Researcher: The target is the enamine deaminase RidA: MTQRRTVASGTEYESFVGYSRAVRTGPYIAVAGTTGAGPDAAAQARDALCRIGIALEEAGASLTDVVRTRMYVTDIALWREVGAVHAEFFGDIRPVTTMVEVSALIAPELMVEIEADAYLDR

The starting minibinder is: SEAERYLREAREDFAFLLRMLEEFEDGDLSEVPPEVVDAFEETKEDVKNAKLAARRAGDEEALERLRALMREYAGSEVPRFRDELMDELARRR

In silico complex, binder last:
Amino acid sequence: MTQRRTVASGTEYESFVGYSRAVRTGPYIAVAGTTGAGPDAAAQARDALCRIGIALEEAGASLTDVVRTRMYVTDIALWREVGAVHAEFFGDIRPVTTMVEVSALIAPELMVEIEADAYLDR
Amino acid sequence: SEAERYLREAREDFAFLLRMLEEFEDGDLSEVPPEVVDAFEETKEDVKNAKLAARRAGDEEALERLRALMREYAGSEVPRFRDELMDELARRR
Repeated sequence: MTQRRTVASGTEYESFVGYSRAVRTGPYIAVAGTTGAGPDAAAQARDALCRIGIALEEAGASLTDVVRTRMYVTDIALWREVGAVHAEFFGDIRPVTTMVEVSALIAPELMVEIEADAYLDR
Repeated sequence: SEAERYLREAREDFAFLLRMLEEFEDGDLSEVPPEVVDAFEETKEDVKNAKLAARRAGDEEALERLRALMREYAGSEVPRFRDELMDELARRR
């Protein structure tokens, strides 16, 4: 049976919904949709990617192991702003990515949510 | 306009939410009053509807006002309480 490891978010919401911050099974790591704090989309994206990096490290990986990102925004007109932050973190790593607009995220102030998949062959 | 109506409603819901949460001010939030959870959800719905209505009408000015409102919301004290509000929302289902 493949070894499965979880990284907890530490909230009651996690228990009621039944989710983990990240899950590693063998070389594959999935990091849950992550939001960040900040007064604008760039700040929120930057904080979210920092938090994804922390979750990856807790699972034994790093941003260099990321193969796919997905970015969910509430206003696609902000794609350049959010994309610039993504390039700040992944400009040399260049994972495959998707950015799409959604009608809403879980809280009214949230402008961007990011999820990541990593693959670590070590 | 329909977009302006939803935008006005979103601002009213935000103002109510902010006022109620300021009364908790670093206090224990082990249980949030039902009307605060309601305002949290209503704000989200009004923001969504304002966006949809403004897009349908091609109302770029309403979209800019909505973006400004979202920045104001994101910079307020309300996000400090997001996890507590989400926990309470989950328990109500």

Modeller: All structures and outcomes here are computed, not measured, with each effect coming from a comparison of predicted interfaces.

Researcher: Tell me what the binder mutations K44→A, R55→Y and R82→K do to predicted affinity.

Modeller: They lower it sharply, so the starting design remains the baseline. There, binder K44 hydrogen-bonds to the backbone of target I106, R55 forms salt bridges with target D75 and E101, and R82 pairs with target E109. The variant cannot be placed reliably on the target. Disrupted polar contacts are a plausible cause, but no single mutation can be blamed.

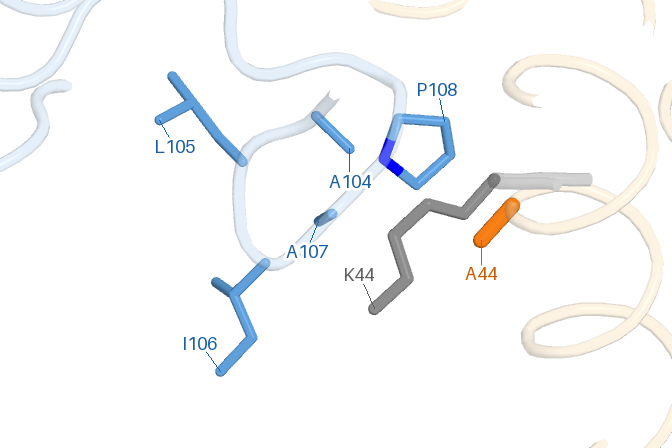
Binder K44→A beside target A104 to P108, with the old side chain gray, the new one orange and target residues blue. Here and below, any dashes link polar atoms that lie close in one sampled model; the description keeps to bonds found in a majority of the models.

Researcher: Suppose G75→A and D87→E are present. Does this become a poorer binder?

Modeller: No, it is predicted to be about as good, and the baseline stays. Binder position 75 only grazes target P39 either way. Glutamate at 87 keeps the hydrogen bond to target E12's backbone and trades the one to Y13 for packing, while remaining close to E12's negative charge.

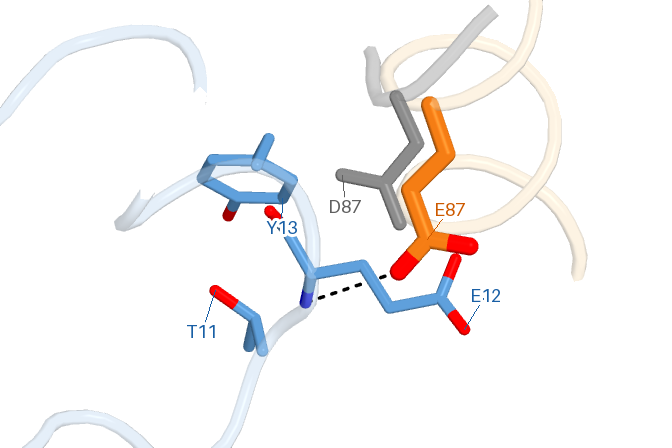
Binder D87→E with target T11, E12 and Y13.

Researcher: Does M70→R make the association less stable?

Modeller: No, the modelled association becomes much more stable, and this is the new baseline. On the binder's third helix, methionine touches only target M111. Arginine keeps that contact, reaches target T74 and hydrogen-bonds to the backbone of P108. Its length and hydrogen-bonding tip probably suit these loops. Meanwhile, binder V47 gains contact with target P108, binder K44 loses it, and binder F40 leaves both A107 and P108.

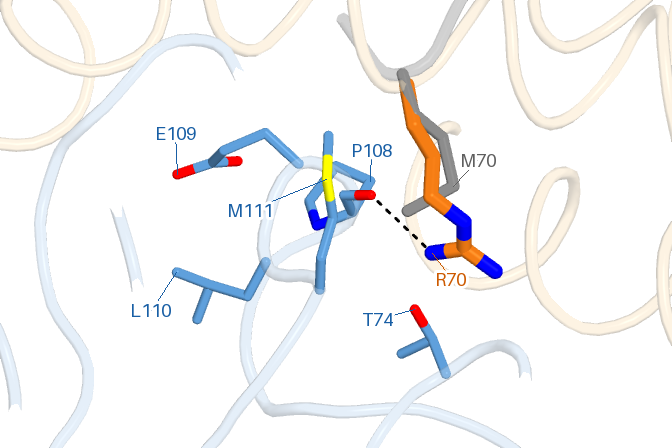
Binder M70→R with target T74 and P108 to M111.

Researcher: What is the expected outcome of T43→F with A74→H?

Modeller: Probably greatly diminished binding, so neither is kept. Binder T43 rests against target P108, and A74 against target P39 and E109. Rings may be too bulky to replace these small side chains, but the variant yields no trustworthy bound structure to check that against.

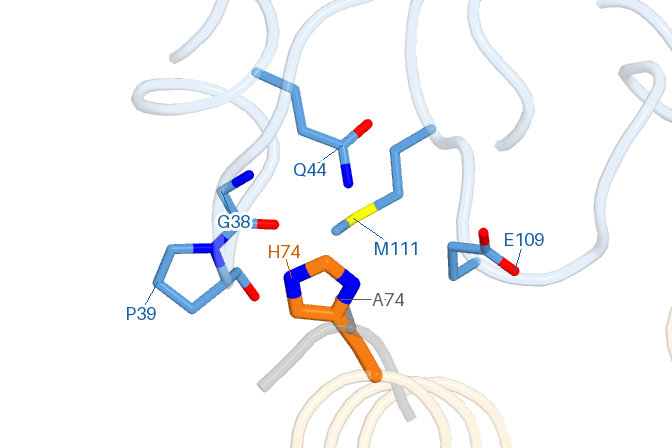
Binder A74→H near target P39, E109 and M111.

Researcher: Is a variant with F40→Y, V47→F and D87→E likely to gain or lose affinity?

Modeller: It is predicted to gain, and all three join the baseline. Binder F40 has no consistent contact, whereas Y40 lies against target P108 and hydrogen-bonds to E109. F47 offers target P108 an aromatic ring in place of valine, often a good match for proline. E87 touches target E12, where D87 no longer holds a steady contact. Their individual contributions are unresolved.

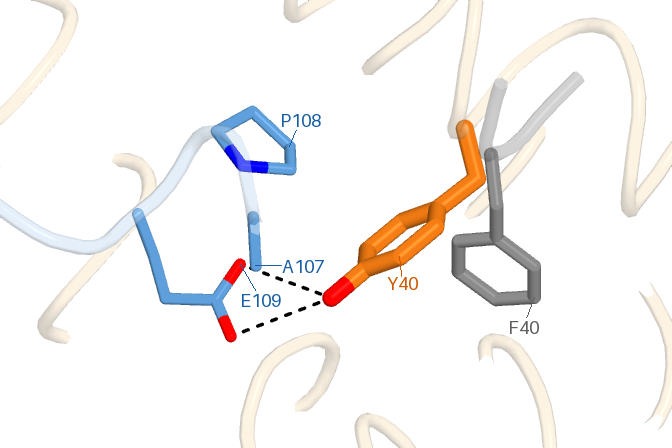
Binder F40→Y with target A107, P108 and E109.

Researcher: Categorise K51→T with R70→V: affinity-enhancing, affinity-reducing or affinity-neutral.

Modeller: Strongly affinity-reducing in the prediction, so the baseline stands. Binder K51 forms a salt bridge with target E101 and hydrogen-bonds to the backbones of T74 and V102, while binder R70 lies against target M111. No dependable complex emerges for the variant. Both replacements are short and uncharged, and presumably cannot reach those partners.

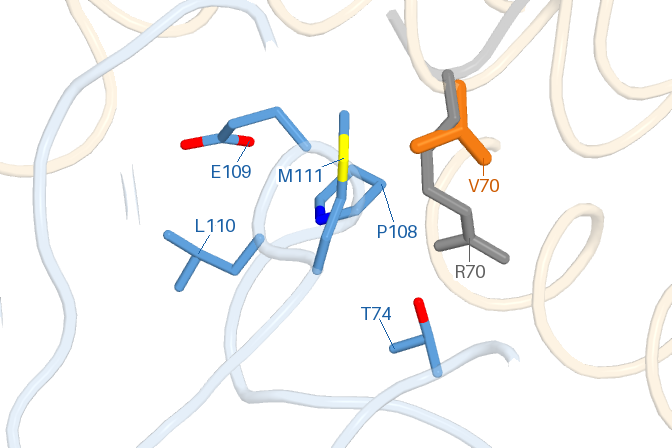
Binder R70→V near target T74, P108 and M111.

Researcher: Tell me what R67→E does to affinity.

Modeller: It lowers predicted affinity and is dropped. Binder R67 forms a salt bridge with target D75, and glutamate puts a like charge there instead. Turning attraction into repulsion is the likely cause. Elsewhere, binder R71 loses target D40, although K44 gains target A107 and R70 regains its bond to target P108.

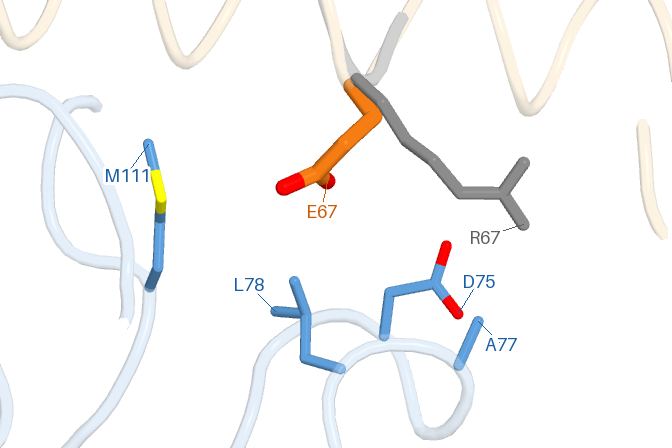
Binder R67→E with target D75, A77, L78 and M111.

Researcher: Suppose the binder carries Y73→M and M86→L. Is it a poorer binder?

Modeller: No, a better one by prediction, and both enter the baseline. Binder M73 touches target P108 and E109 as tyrosine does, while L86 keeps target I106 but loses Y13. Those contacts alone don't explain the gain. The neighbours may settle better: binder Y40 and R70 now pack against target E109, and R70 bonds to target P108's backbone.

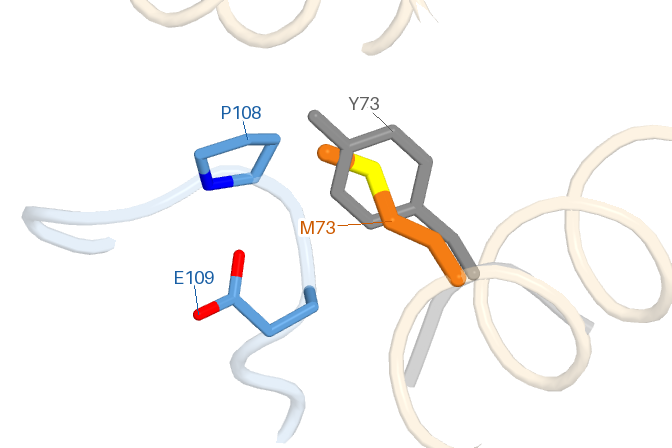
Binder Y73→M with target P108 and E109.

Researcher: Do M73→L and A90→L destabilise the association?

Modeller: No, computed stability is about the same, so the baseline is unchanged. Binder L73 still meets target P108 and E109, and L90 meets target Y13 and F16 just as alanine does. The extra bulk at 90 finds no new partner.

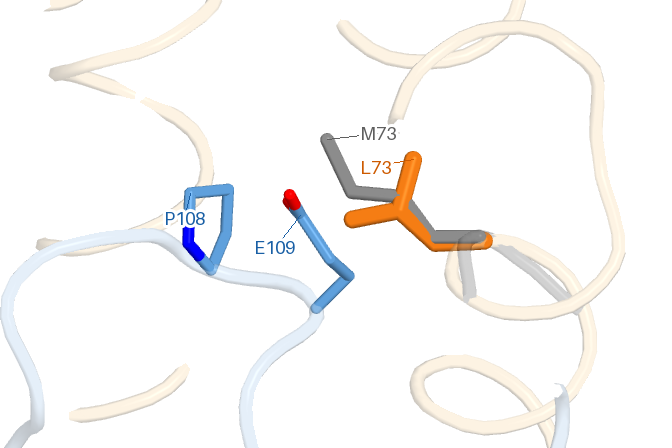
Binder M73→L with target P108 and E109.

Researcher: What is the expected outcome of R71→L?

Modeller: Probably unchanged binding, and R71 stays. Either binder side chain lies against target D40 and M111. Arginine makes no salt bridge with D40, which suggests that its contribution is packing that leucine can also supply.

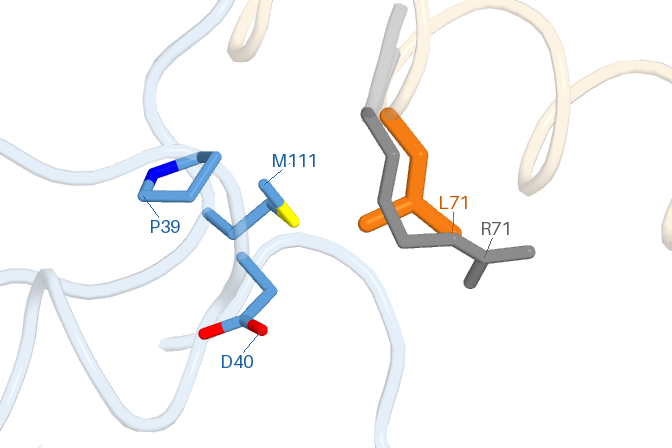
Binder R71→L with target P39, D40 and M111.

Researcher: Assess whether K44→F with K48→P gains or loses affinity.

Modeller: It is predicted to lose affinity and is not adopted. Binder F44 keeps target P108 but lacks lysine's contact with A104 and hydrogen bond to I106's backbone. P48 only brushes target S103 and A104, where lysine rests against S103, and proline may distort the binder's second helix. Binder Y40 also loses target A107 and E109. Either mutation could be responsible.

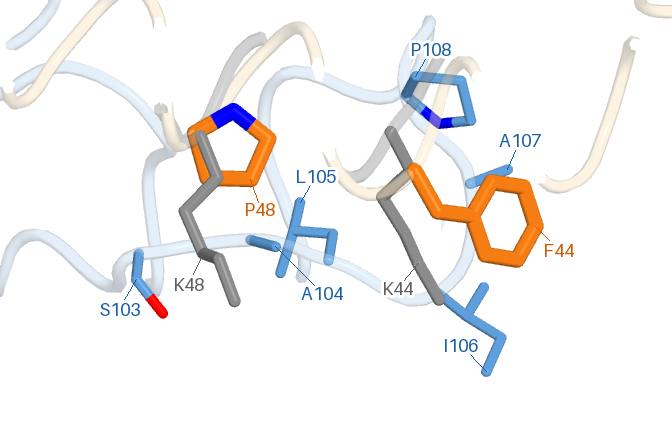
Binder K44→F and K48→P along target S103 to P108.

Researcher: How would you categorise K48→I?

Modeller: Affinity-neutral in the prediction, so K48 stays. The binder side chain's contact moves from target S103 to A104. Lysine makes no salt bridge or hydrogen bond here, and its charge appears dispensable.

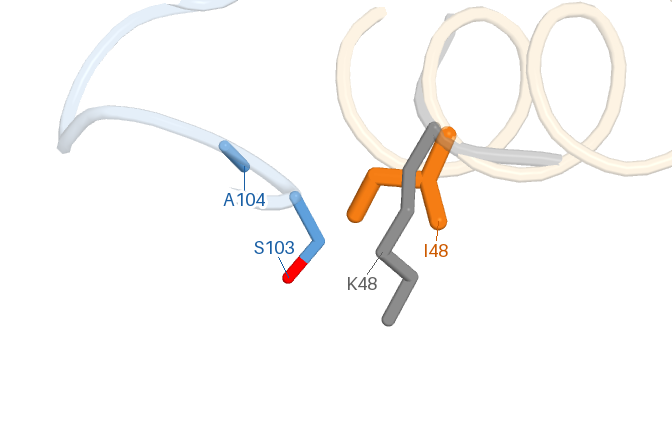
Binder K48→I with target S103 and A104.

Researcher: Tell me what Y40→Q, K44→E and L86→W do to affinity.

Modeller: They lower predicted affinity greatly, and none is kept. Binder Q40 scarcely reaches target P108, giving up tyrosine's packing and its hydrogen bond to E109. E44 still touches target A104 and P108, but a carboxylate cannot donate lysine's hydrogen bond to I106. W86 meets target Y13 and F16 instead of I106, and binder R91 loses its salt bridge with target E12. The damage may be spread over several sites.

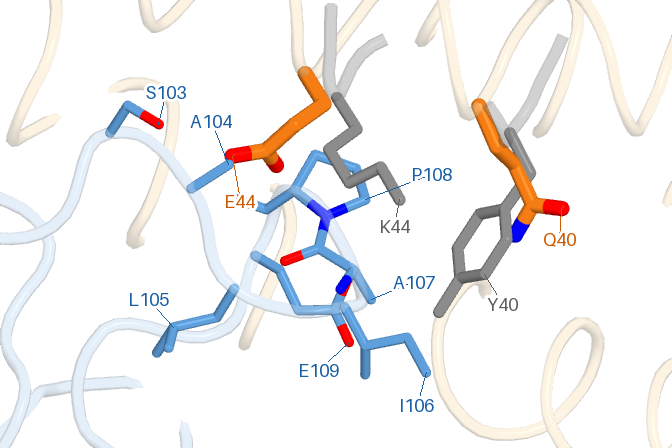
Binder K44→E and Y40→Q along target S103 to E109.

Researcher: Suppose M73→L comes with A74→G. Does the binder become poorer?

Modeller: Yes, poorer as modelled, so the baseline holds. Binder L73 retains target P108 and E109. A74 sits against target P39, whereas glycine only skims G38, P39 and E109. Glycine removes a methyl group and tends to loosen helices, and M73→L is tolerated alongside A90→L. That makes A74→G the likelier cause, though it is not isolated.

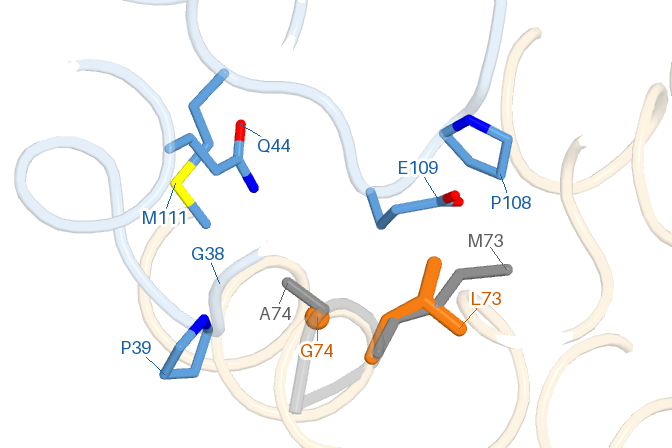
Binder A74→G and M73→L near target G38, P39, P108 and E109.

Researcher: Do Y40→F, K51→Y and E87→K make the association less stable?

Modeller: Yes, far less stable in the prediction, and all are dropped. Binder F40 lacks the hydroxyl for bonding to target E109. Y51 hydrogen-bonds to target D75 and E101, but gives up lysine's salt bridge and its bonds to the T74 and V102 backbones. Binder R55 also loses its pairing with target D75. K87 gains a salt bridge with target E12, apparently not enough to compensate.

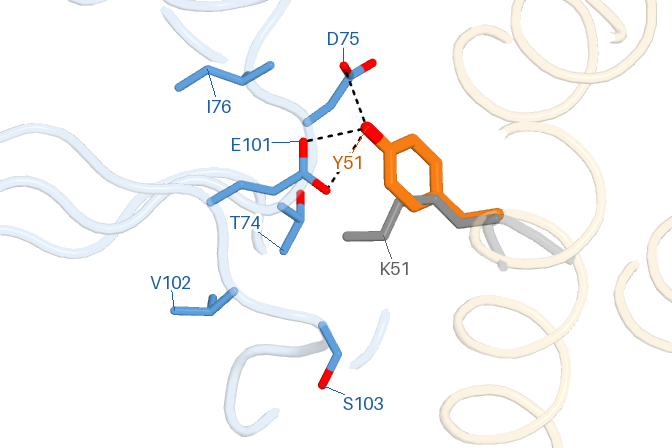
Binder K51→Y with target T74, D75, E101 and V102.

Researcher: What is the expected outcome of K48→E with R70→H?

Modeller: Probably much weaker binding, so the baseline stays. Binder H70 hydrogen-bonds to the backbones of target P108 and L110 but no longer reaches T74. E48 shifts from target S103 to A104, and binder K51 loses its packing against target E101. These modest changes hardly explain so large a drop. Charge might, since both mutations make the binder less positive against an acidic surface.

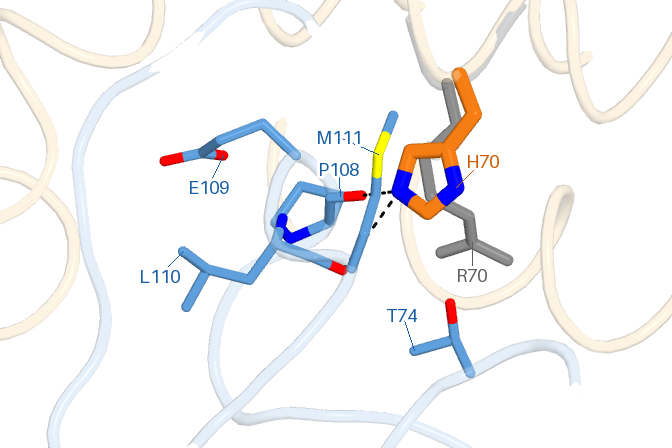
Binder R70→H with target T74 and P108 to M111.

Researcher: Is K51→I with R67→Y likely to gain or lose affinity?

Modeller: A large loss is predicted, and neither is carried forward. In the baseline, binder K51 pairs with target E101 and bonds to the target's backbone, while R67 pairs with target D75. The variant's placement is too uncertain to read contacts from, but neither replacement can form a salt bridge, which plausibly matters.

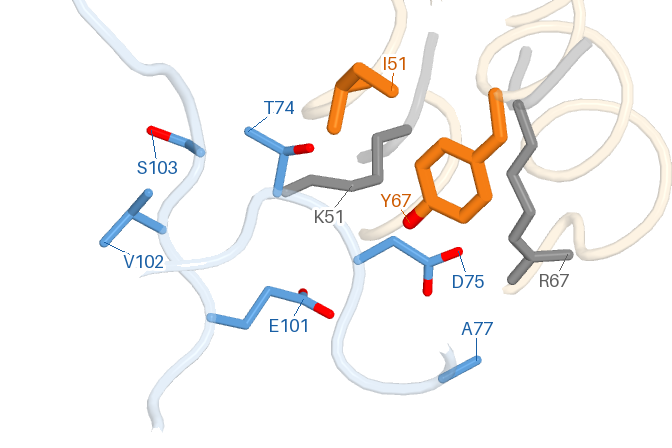
Binder K51→I and R67→Y near target T74, D75, E101 and V102.

Researcher: Which design is best overall?

Modeller: The one carrying F40→Y, V47→F, M70→R, Y73→M, M86→L and D87→E. It is predicted to bind far better than the start, with a confidently modelled interface.

Its sequence is: SEAERYLREAREDFAFLLRMLEEFEDGDLSEVPPEVVDAYEETKEDFKNAKLAARRAGDEEALERLRALRREMAGSEVPRFRDELLEELARRR

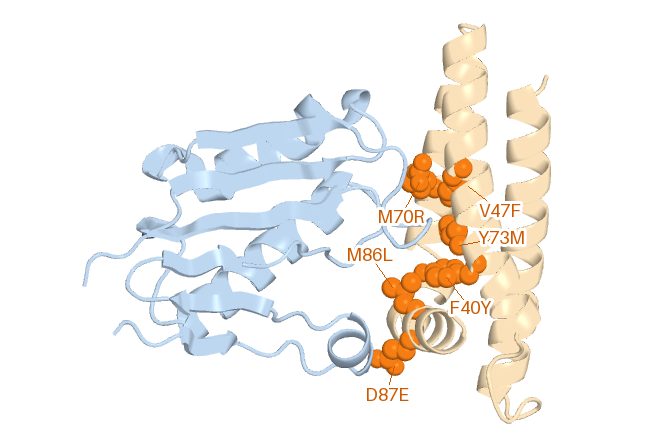
The final complex, with the target pale blue, the binder pale orange and side chains that differ from the start as orange spheres.

Researcher: What does this target want from a binder?

Modeller: The predictions favor a close fit around the target's loop from I106 to M111, with hydrogen bonds to its backbone. Arginine at binder position 70 has the clearest support, giving a large gain on its own. Evidence from combined mutations favors lysine at 44 for target I106's backbone, tyrosine at 40 for target E109, phenylalanine at 47 against target P108, methionine or leucine at 73, and leucine at 86 against target I106.

They also favor long, positive side chains facing the target's acids: binder K51, R55 and R67 at target D75 and E101, and binder R82 at target E109. Of these, only R67 is tested alone. Binder positions 48 and 71 tolerate isoleucine and leucine respectively, and 90 appears to accept leucine, all without predicted gain.

The predictions argue against an acid at binder position 67. With less certainty about each mutation, they also disfavor replacing K44, K51 or R70, putting proline at 48 or glycine at 74, and adding bulky rings at 43 and 74.